# Antibody substitutions against a bacterial 4Fe-4S ferredoxin-type domain-containing protein

Target sequence: MTDQNPKPDVSEEKPEKAEVKNEPKAKYQYDGKTPPLNIFLHWCKACNICIAFCPHKVLEPDRDGKPILVHPEKCTQCAMCWLHCPDFAITSNYK

Starting antibody Fv: VH: QVQLVQSGAEVKKPGASVKVSCKGSGYNIRYRFTHWVRQAPGQRLEWIGEIYALYGKTKYNQKFKGRVTLTVDISASTAYMELSSLRSEDTAVYYCARDLERGTLGIWGQGTLVTVSS VL: DVVMTQSPLSLPVTPGEPASISCRSSQSYLESGGFTIFNWYLQKPGQSPQLLIYGISNRFSGVPDRFSGSGSGTDFTLKISRVEAEDVGVYYCMQSTRDSTTFGQGTKVEIK

The predicted pose of the binder on its target:
């Protein structure tokens, strides 16, 4: 399934030149405000792939079988949903 | 703990409108369906409709289509049901409920009595 | 429109004895379950309805194991293995379809 957040970097360096930062590479974290995904419902044909493929059960079907966000805090931006959407109805809100 | 608290009882005349509020706490209303159900005195439960707040996506019982409007004020964590052109047969207790899963009404508000009389 | 028909409409029971409530739907529950949901609710005197059983047979959190649901197609049953005084109230079956949610007439369970 999706990887967990990386362990924090335990070392600190102050390079003279603007080279690699000392901090670990940032992983996506839900900010509590912005939905992690955009879902364009009128493009969606309710195939269930995104719901079935989400490793953290972020999505559930509505009455039309189309995905809605119910657990946005569990999204890890793993791309399983939008890469496998045959209707191109899902995009990421991560920047 | 998830909780839904509704506005107080209302008395209306035929032809008026009523707007019942339902404040949700303990969850993010944006990502849940809110359902509305009514119960006239001595009658069965009757589903009015539902709204998914993030998209404003609604579905209405055809019996009420054209007279009911569901909305959500996300910042206030409050759902609203507005029923217009009231008739005496609209006298009922009106409930809001949050879904557990699609189409399953899990947590219910305490109900709001709406009385329509001349 | 889906029509839900409960039987019986009134069910006087003796505490400690079993009770059974039937519900028939005019629209068959689909095996996939993707757009048809069947539930049972209890409305105790003076209270809001509360969920008992969802998805035909799954007990909601806090519901005692004396409650069980079963059924398929158009016929569904709620059973209470040993009725207690706190179980009095009106029991409703409910079906959610793609377009609507419909409740049965209710079965009033009371102590005789």
């Amino acid at each position: 399934m999706t990887d967990q957040n990386p362990k924090p970097d335990v070392s600190e360096e102050k390079p003279e030149k603007a080279e690699v930062k000392n901090e670990p590479k940032a992983k996506y974290q839900y900010d509590g405000k912005t939905p992690p995904l955009n879902i364009f419902l009128h493009w969606c044909k309710a195939c269930n792939i995104c719901i079935a493929f989400c490793p953290h059960k972020v999505l559930e079907p509505d009455r039309d079988g189309k995905p809605i966000l119910v657990h946005p805090e569990k999204c890890t931006q793993c791309a399983m949903c939008w890469l496998h959407c045959p209707d191109f109805a899902i995009t990421s809100n991560y920047k | 703990q998830v909780q839904l608290v509704q506005s107080g009882a209302e008395v209306k005349k035929p032809g008026a409108s009523v707007k019942v509020s339902c404040k949700g706490s303990g969850y993010n209303i944006r990502y849940r369906f809110t359902h509305w159900v009514r119960q006239a005195p001595g009658q069965r439960l009757e589903w009015i409709g539902e709204i998914y707040a993030l998209y404003g996506k609604t579905k209405y019982n055809q019996k009420f289509k054209g007279r009911v409007t569901l909305t959500v004020d996300i910042s206030a964590s409050t759902a609203y049901m507005e029923l217009s052109s009231l008739r005496s047969e609209d006298t009922a207790v009106y409930y809001c409920a949050r879904d557990l899963e699609r189409g399953t009404l899990g947590i219910w508000g305490q109900g709001t009595l709406v009385t329509v009389s001349s | 429109d889906v029509v839900m028909t409960q039987s019986p409409l009134s069910l006087p029971v003796t505490p400690g004895e079993p009770a059974s409530i039937s519900c028939r739907s005019s629209q068959s529950y689909l095996e996939s379950g993707g757009f048809t949901i069947f539930n049972w609710y209890l409305q105790k005197p003076g209270q809001s309805p509360q969920l008992l059983i969802y998805g035909i047979s799954n007990r909601f959190s806090g519901v005692p194991d004396r409650f069980s649901g079963s059924g398929s197609g158009t016929d569904f049953t709620l059973k209470i293995s040993r009725v207690e005084a706190e179980d009095v109230g009106v029991y409703y079956c409910m079906q959610s379809t793609r377009d609507s949610t419909t409740f049965g007439q209710g079965t009033k369970v009371e102590i005789k």

The site has a charged side and a largely nonpolar side. Target Asp62, Arg63 and Asp64 form a loop that meets heavy-chain Glu50, Lys57 and Lys59 and the light-chain loop CDR-L3. Target Pro35, Leu41, Ile68, Leu69 and Pro72 meet mostly aromatic side chains from CDR-H1 and CDR-H2.

Every structure and effect on binding here is computed, not measured. Numbering is sequential along each chain, and each variant is compared with the baseline, the best design so far.

## Heavy-chain Phe33Tyr/Gly103Asn

Problem: Does heavy-chain Phe33Tyr/Gly103Asn strengthen predicted binding?

Solution: Yes, predicted binding strengthens, and this variant becomes the baseline. In CDR-H1, Tyr33 still rests against target Asp62 and Ile68, and now hydrogen-bonds to Asp62, a natural partner for its added hydroxyl. In CDR-H3, Asn103 lies against target Arg63, which glycine hardly reached. Either substitution could supply the gain.

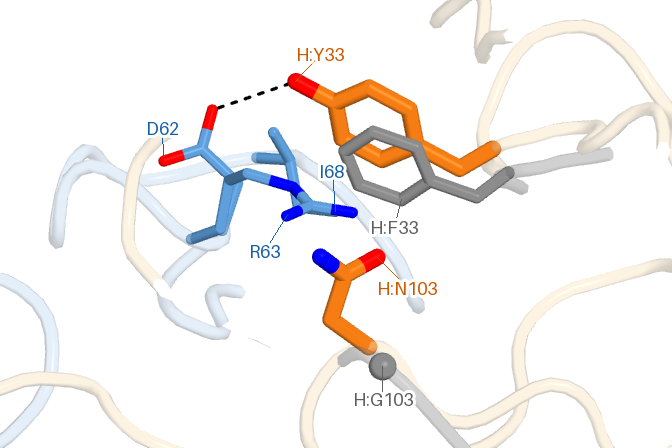
Heavy-chain Phe33Tyr/Gly103Asn, with old side chains in gray, new ones in orange and target Asp62, Arg63 and Ile68 in blue. These views use one predicted model apiece and draw its polar contacts as dashes; the description keeps to bonds found in a majority of the models.

## Heavy-chain Tyr52Lys and light-chain Arg98Trp

Problem: What is the predicted binding outcome of this pair?

Solution: A large reduction. In the baseline, heavy-chain Tyr52 covers target Ile68 and hydrogen-bonds to the Leu69 backbone, while light-chain Arg98 contacts target Asp64. The variant cannot be placed reliably. Lysine may suit the nonpolar strand poorly, and tryptophan may suit the charged loop no better.

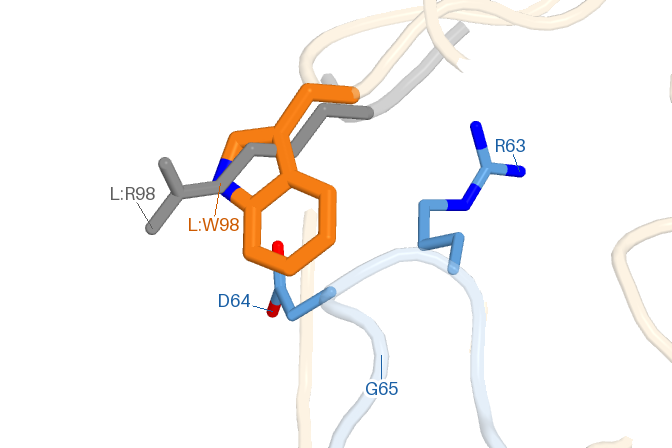
Light-chain Arg98Trp, laid onto the baseline pose near target Arg63, Asp64 and Gly65.

## Heavy-chain Tyr33Lys/Tyr52Phe and light-chain Asp99Ser

Problem: Is this combination an upgrade?

Solution: No, it is a major predicted downgrade, with no trustworthy bound structure. Removing light-chain Asp99 might ease repulsion from target Asp64. However, the heavy-chain substitutions remove a ring that covered target Asp62 and Ile68, along with both tyrosine hydroxyls, which may cost more.

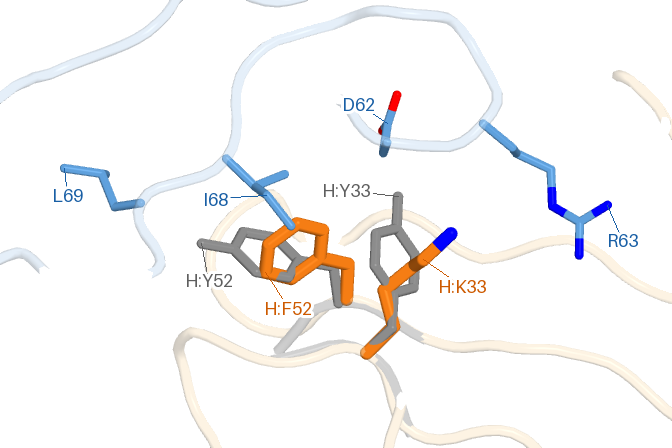
Heavy-chain Tyr33Lys/Tyr52Phe, laid onto the baseline pose near target Asp62, Ile68 and Leu69.

## Heavy-chain Arg32Tyr/Tyr55Phe and light-chain Ser96Thr

Problem: How do these substitutions affect the bound state?

Solution: The modelled bound state is strongly destabilised. Heavy-chain Arg32 leaned on target Val70, whereas tyrosine finds no lasting partner. Heavy-chain Phe55 keeps target Leu41 and adds Ile39, and light-chain position 96 still only brushes target Arg63. These contacts do not explain so large a drop.

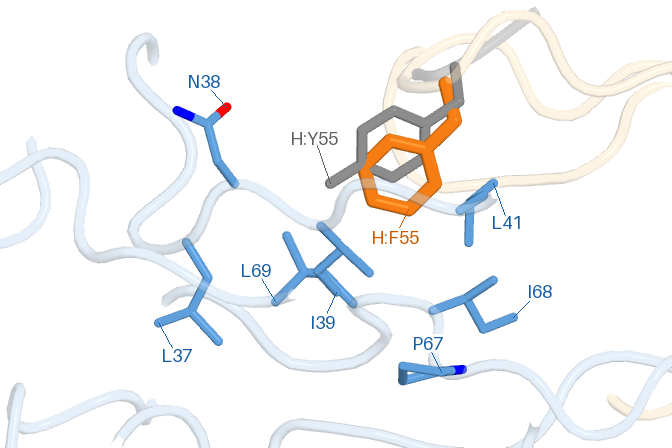
Heavy-chain Tyr55Phe near target Ile39, Leu41 and Pro67.

## Heavy-chain Tyr52Phe/Leu54Tyr/Asn103Ser

Problem: Would heavy-chain Tyr52Phe/Leu54Tyr/Asn103Ser hurt the antibody's grip?

Solution: Yes, it is predicted to weaken binding greatly. In CDR-H2, Phe52 stays on target Ile68 but loses the hydrogen bond to the Leu69 backbone, while Tyr54 covers target Pro35 as leucine did. Heavy-chain Ser103 trades packing against target Arg63 for a hydrogen bond. The lost backbone bond is one plausible cause.

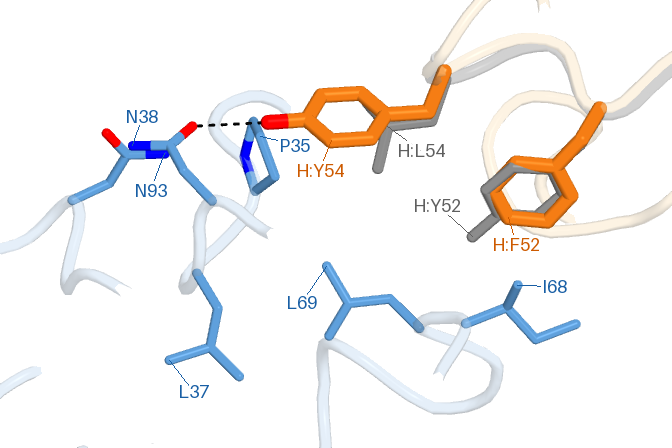
Heavy-chain Tyr52Phe/Leu54Tyr near target Pro35, Ile68 and Leu69, with the old binder laid onto the new pose.

## Heavy-chain Tyr31Thr/Glu101Asp and light-chain Thr97Val

Problem: Does this variant strengthen predicted binding?

Solution: No, predicted binding gets far weaker, and the docking is uncertain. Heavy-chain Tyr31 hydrogen-bonded to target Tyr30 and lay against Leu69 and Pro72, a span probably beyond threonine. Heavy-chain Asp101 retains the negative charge that sat near target Glu60. Light-chain Thr97 bonded to target Arg63 through its backbone, so valine's effect is unclear.

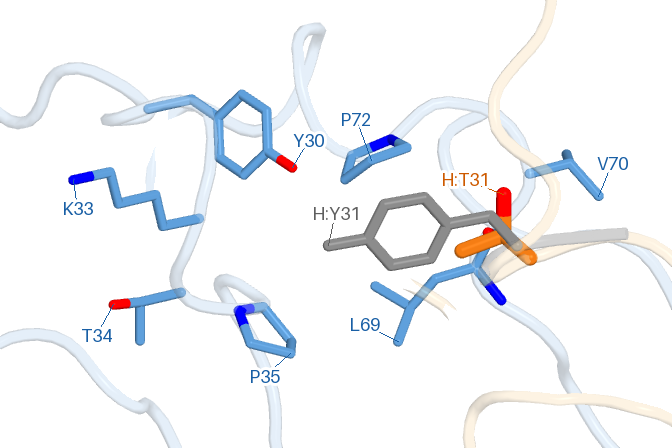
Heavy-chain Tyr31Thr, laid onto the baseline pose near target Tyr30, Leu69 and Pro72.

## Heavy-chain Arg32Gln/Tyr55Ile

Problem: What is the binding outcome of heavy-chain Arg32Gln/Tyr55Ile?

Solution: A steep predicted reduction. Heavy-chain Arg32 and Tyr55 contacted target Val70 and Leu41, respectively. The shorter replacements may fail to reach these nonpolar residues, but there is no dependable structure to check.

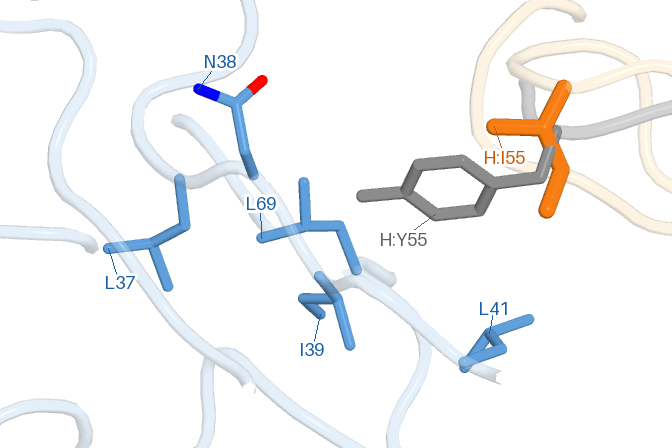
Heavy-chain Tyr55Ile near target Ile39, Leu41 and Leu69.

## Heavy-chain Glu101Tyr/Asn103Gln and light-chain Thr97Asp

Problem: Are these substitutions an upgrade?

Solution: Yes, a predicted upgrade, and all three carry forward. Heavy-chain Tyr101 replaces an acid near target Glu60 with a neutral ring against Glu60 and Pro61. Heavy-chain Gln103 keeps its contact with target Arg63 and adds a hydrogen bond, while light-chain Asp97 preserves the backbone bond to that arginine. Added contact and reduced repulsion may both help, though their shares cannot be separated.

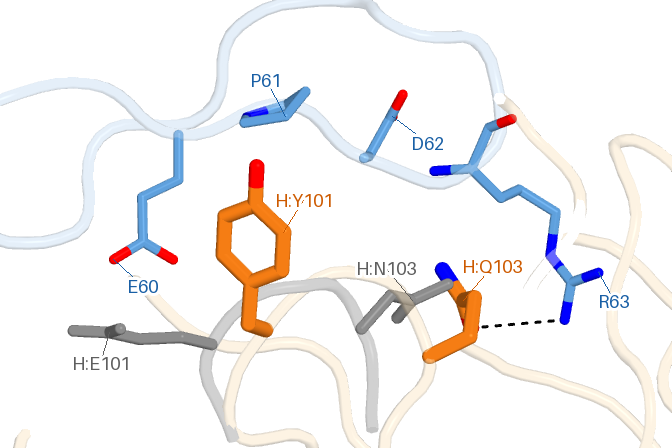
Heavy-chain Glu101Tyr/Asn103Gln near target Glu60, Pro61 and Arg63.

## Heavy-chain Tyr55Met and light-chain Thr101Glu

Problem: How would you characterise this pair's impact on the bound state?

Solution: The computed bound state is destabilised. Heavy-chain Met55 still meets target Ile39 and Leu41 but lacks the baseline tyrosine's hydrogen bond to the Pro67 backbone. Light-chain Glu101 turns a hydrogen bond with target Arg63 into a salt bridge, while heavy-chain Lys59 loses its bridge to target Asp64. The losses may outweigh the new charge pair.

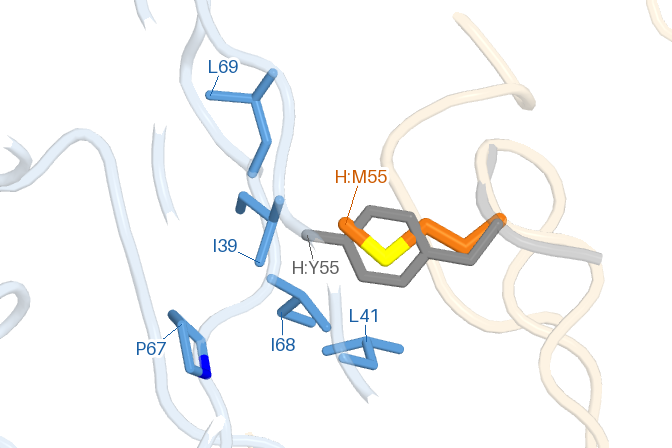
Heavy-chain Tyr55Met near target Ile39, Leu41 and Pro67.

## Heavy-chain Tyr31Arg/Leu54Ile and light-chain Arg98Glu

Problem: Would this variant loosen the antibody's hold?

Solution: Yes, binding is expected to weaken sharply, and no convincing arrangement emerges. Heavy-chain Arg31 puts a charge where a ring covered target Pro35, Leu69 and Pro72, and heavy-chain Ile54 reshapes another partner of Pro35. Light-chain Glu98 reverses a charge at the edge of target Arg63 and Asp64. Any of these could contribute.

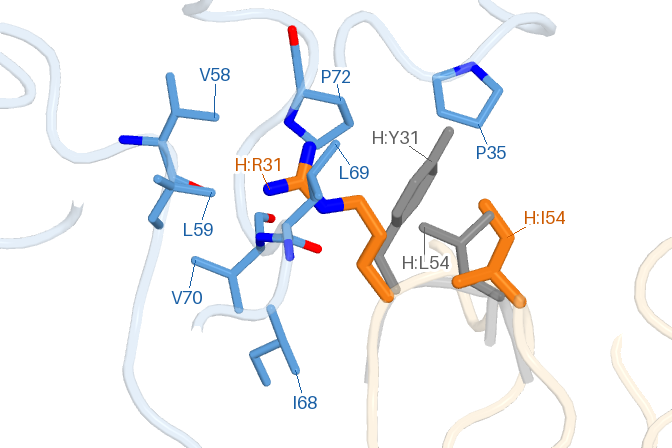
Heavy-chain Tyr31Arg/Leu54Ile, laid onto the baseline pose near target Pro35, Leu69 and Pro72.

## Heavy-chain Leu54Phe and light-chain Ser100Asp

Problem: Does this pair strengthen predicted binding?

Solution: No, predicted binding stays about the same, so the baseline stands. Heavy-chain Phe54 reaches target Leu69 as well as Pro35, while heavy-chain Tyr31 gains target Val70 but loses its hydrogen bond to Tyr30. Light-chain position 100 bonds to target Arg63 through its backbone, which may explain why aspartate is tolerated.

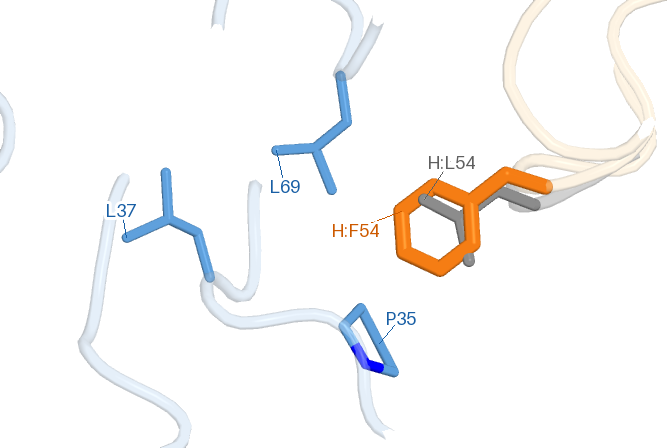
Heavy-chain Leu54Phe near target Pro35, Leu37 and Leu69.

## Heavy-chain Tyr52Phe/Tyr101Glu/Gln103Tyr

Problem: What does heavy-chain Tyr52Phe/Tyr101Glu/Gln103Tyr do to binding?

Solution: It brings a large predicted reduction. Heavy-chain Phe52 adds target Val70 but again loses the Leu69 backbone bond, and heavy-chain Glu101 returns an acid beside target Glu60. Heavy-chain Tyr103 contacts target Asp62 and Arg63, while heavy-chain Tyr33 loses Asp62 entirely. The bulky newcomer may displace a useful neighbour.

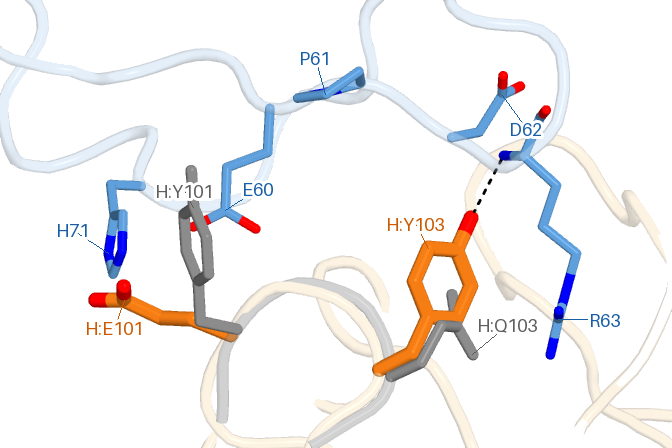
Heavy-chain Tyr101Glu/Gln103Tyr near target Glu60, Asp62 and Arg63, with the old binder laid onto the new pose.

## Heavy-chain Asn28Tyr/Gln103Asn and light-chain Ser96Ala

Problem: Is this variant an upgrade?

Solution: Yes, a computed upgrade, and it becomes the baseline. Heavy-chain Tyr28 settles against target Tyr30, where asparagine had no consistent contact. Heavy-chain Asn103 stays against target Arg63 without glutamine's hydrogen bond, and light-chain Ala96 grazes that arginine as serine did. Heavy-chain Arg30 also gains packing with target Lys33. The broader CDR-H1 contact may help, but no substitution is isolated.

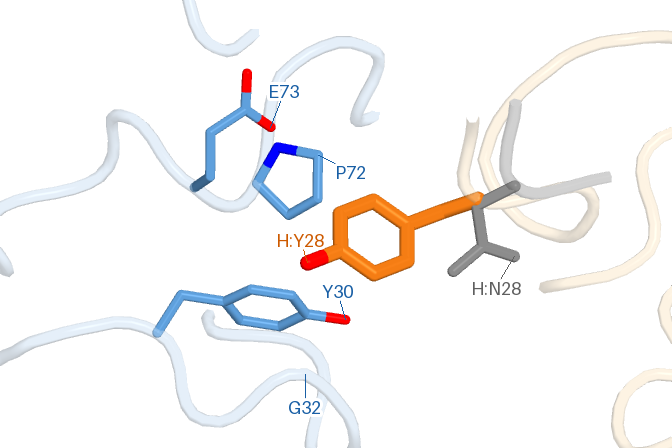
Heavy-chain Asn28Tyr near target Tyr30, Gly32 and Pro72.

## Heavy-chain Glu50Trp/Asn103Gln and light-chain Phe35Leu

Problem: How does the bound state respond to these substitutions?

Solution: It is predicted to be greatly destabilised. Heavy-chain Glu50 formed a salt bridge with target Arg63, whereas tryptophan makes no stable contact. The antibody shifts, separating heavy-chain Trp47 from that arginine and breaking the bond from heavy-chain Tyr52 to target Leu69. Light-chain position 35 remains peripheral. Heavy-chain Gln103 appeared in an earlier baseline, so the lost salt bridge is the likelier suspect.

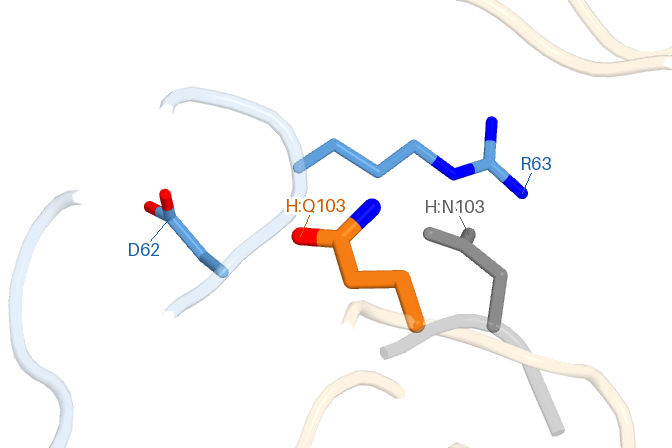
Heavy-chain Asn103Gln near target Asp62 and Arg63.

## Heavy-chain Tyr28Asp and light-chain Ser100Thr

Problem: Would this pair hurt the antibody's grip?

Solution: No, binding is predicted to hold roughly steady, and the baseline is kept. The antibody shifts and heavy-chain Asp28 only skims target Tyr30 and Gly32, while light-chain Thr100 maintains the backbone bond to target Arg63. The ring at heavy-chain position 28 therefore seems dispensable.

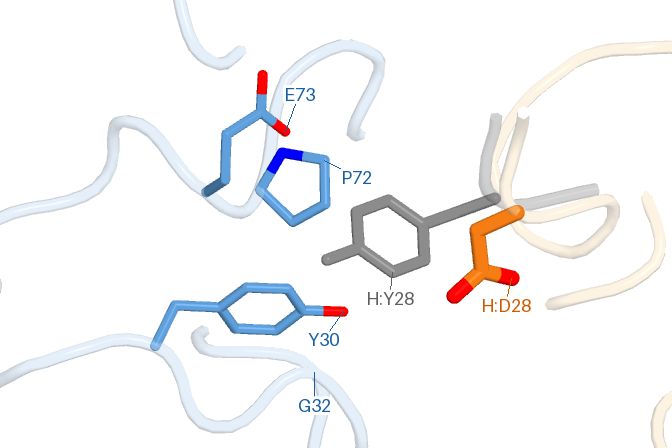
Heavy-chain Tyr28Asp near target Tyr30 and Gly32.

## Heavy-chain Tyr28Asp/Tyr101Glu

Problem: Does heavy-chain Tyr28Asp/Tyr101Glu strengthen predicted binding?

Solution: No, modelled binding changes little, and neither substitution is kept. The ring contacts with target Tyr30, Glu60 and Pro61 disappear. Heavy-chain Arg32 gains a salt bridge to target Glu60, which may compensate. An acid at heavy-chain position 101 is evidently not always costly.

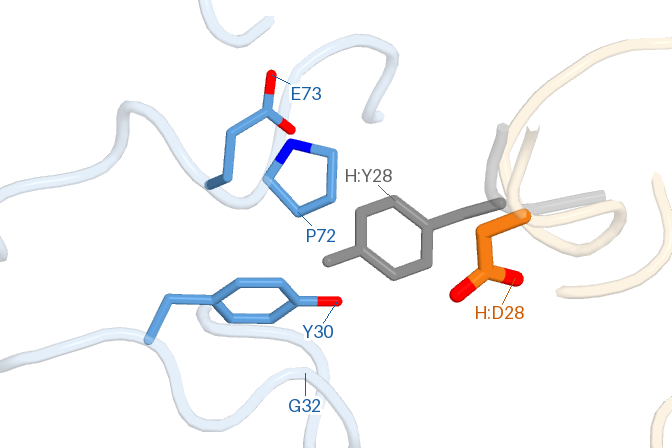
Heavy-chain Tyr28Asp near target Tyr30, Gly32, Pro72 and Glu73.

## Heavy-chain Tyr52Phe/Leu105Pro and light-chain Ala96Ser

Problem: What is the binding outcome of this combination?

Solution: A predicted reduction. Heavy-chain Phe52 again lacks the bond to the target Leu69 backbone. The antibody shifts, and heavy-chain Leu54 leaves target Pro35, although light-chain Ser96 gains a hydrogen bond to target Arg63. Heavy-chain position 105 has no regular target contact before or after, but proline could reshape CDR-H3.

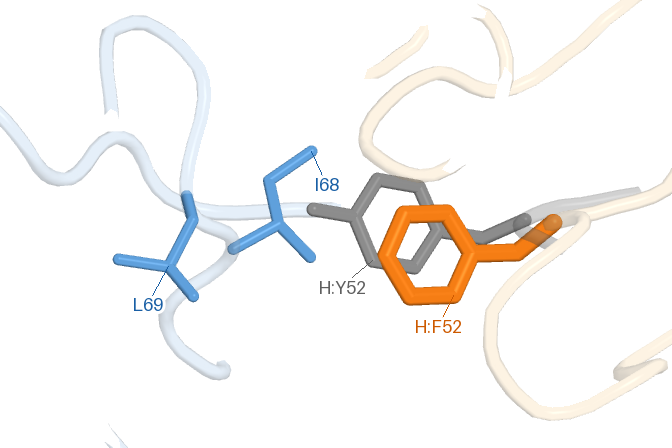
Heavy-chain Tyr52Phe near target Ile68 and Leu69.

## The final design and what the target wants

The best design carries heavy-chain Asn28Tyr/Phe33Tyr/Glu101Tyr/Gly103Asn and light-chain Ser96Ala/Thr97Asp. It is predicted to bind far better than the start, with a confidently modelled interface.

Final sequence: VH: QVQLVQSGAEVKKPGASVKVSCKGSGYYIRYRYTHWVRQAPGQRLEWIGEIYALYGKTKYNQKFKGRVTLTVDISASTAYMELSSLRSEDTAVYYCARDLYRNTLGIWGQGTLVTVSS VL: DVVMTQSPLSLPVTPGEPASISCRSSQSYLESGGFTIFNWYLQKPGQSPQLLIYGISNRFSGVPDRFSGSGSGTDFTLKISRVEAEDVGVYYCMQADRDSTTFGQGTKVEIK

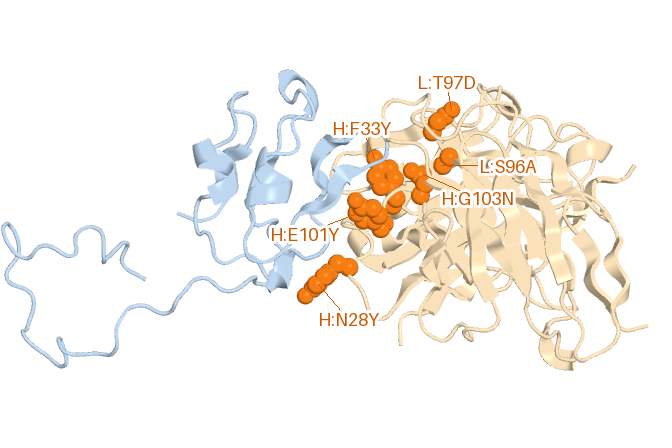
The final complex, with the target pale blue, the antibody pale orange and side chains that differ from the start as orange spheres.

The predictions favor heavy-chain tyrosines that both cover nonpolar surface and make a hydrogen bond. Tyr31 covers target Pro35, Leu69 and Pro72 and bonds to target Tyr30. Heavy-chain Tyr33 and Tyr52 share target Ile68 and bond to Asp62 and the Leu69 backbone, respectively. Heavy-chain Tyr55 covers target Ile39 and Leu41 and bonds to the Pro67 backbone.

At the charged loop, they favor surrounding target Arg63 with heavy-chain Glu50, Trp47 and an amide side chain at position 103, plus hydrogen bonds from CDR-L3. Heavy-chain Lys57 and Lys59 complement the neighbouring target aspartates. Heavy-chain positions 28 and 101 and light-chain position 100 appear more forgiving.

The predictions argue against replacing heavy-chain Tyr31, Arg32, Tyr33, Glu50, Tyr52 or Tyr55. Even the conservative heavy-chain Tyr52Phe appears only in variants that fare worse. Because substitutions always come in groups here, each positional preference remains an inference.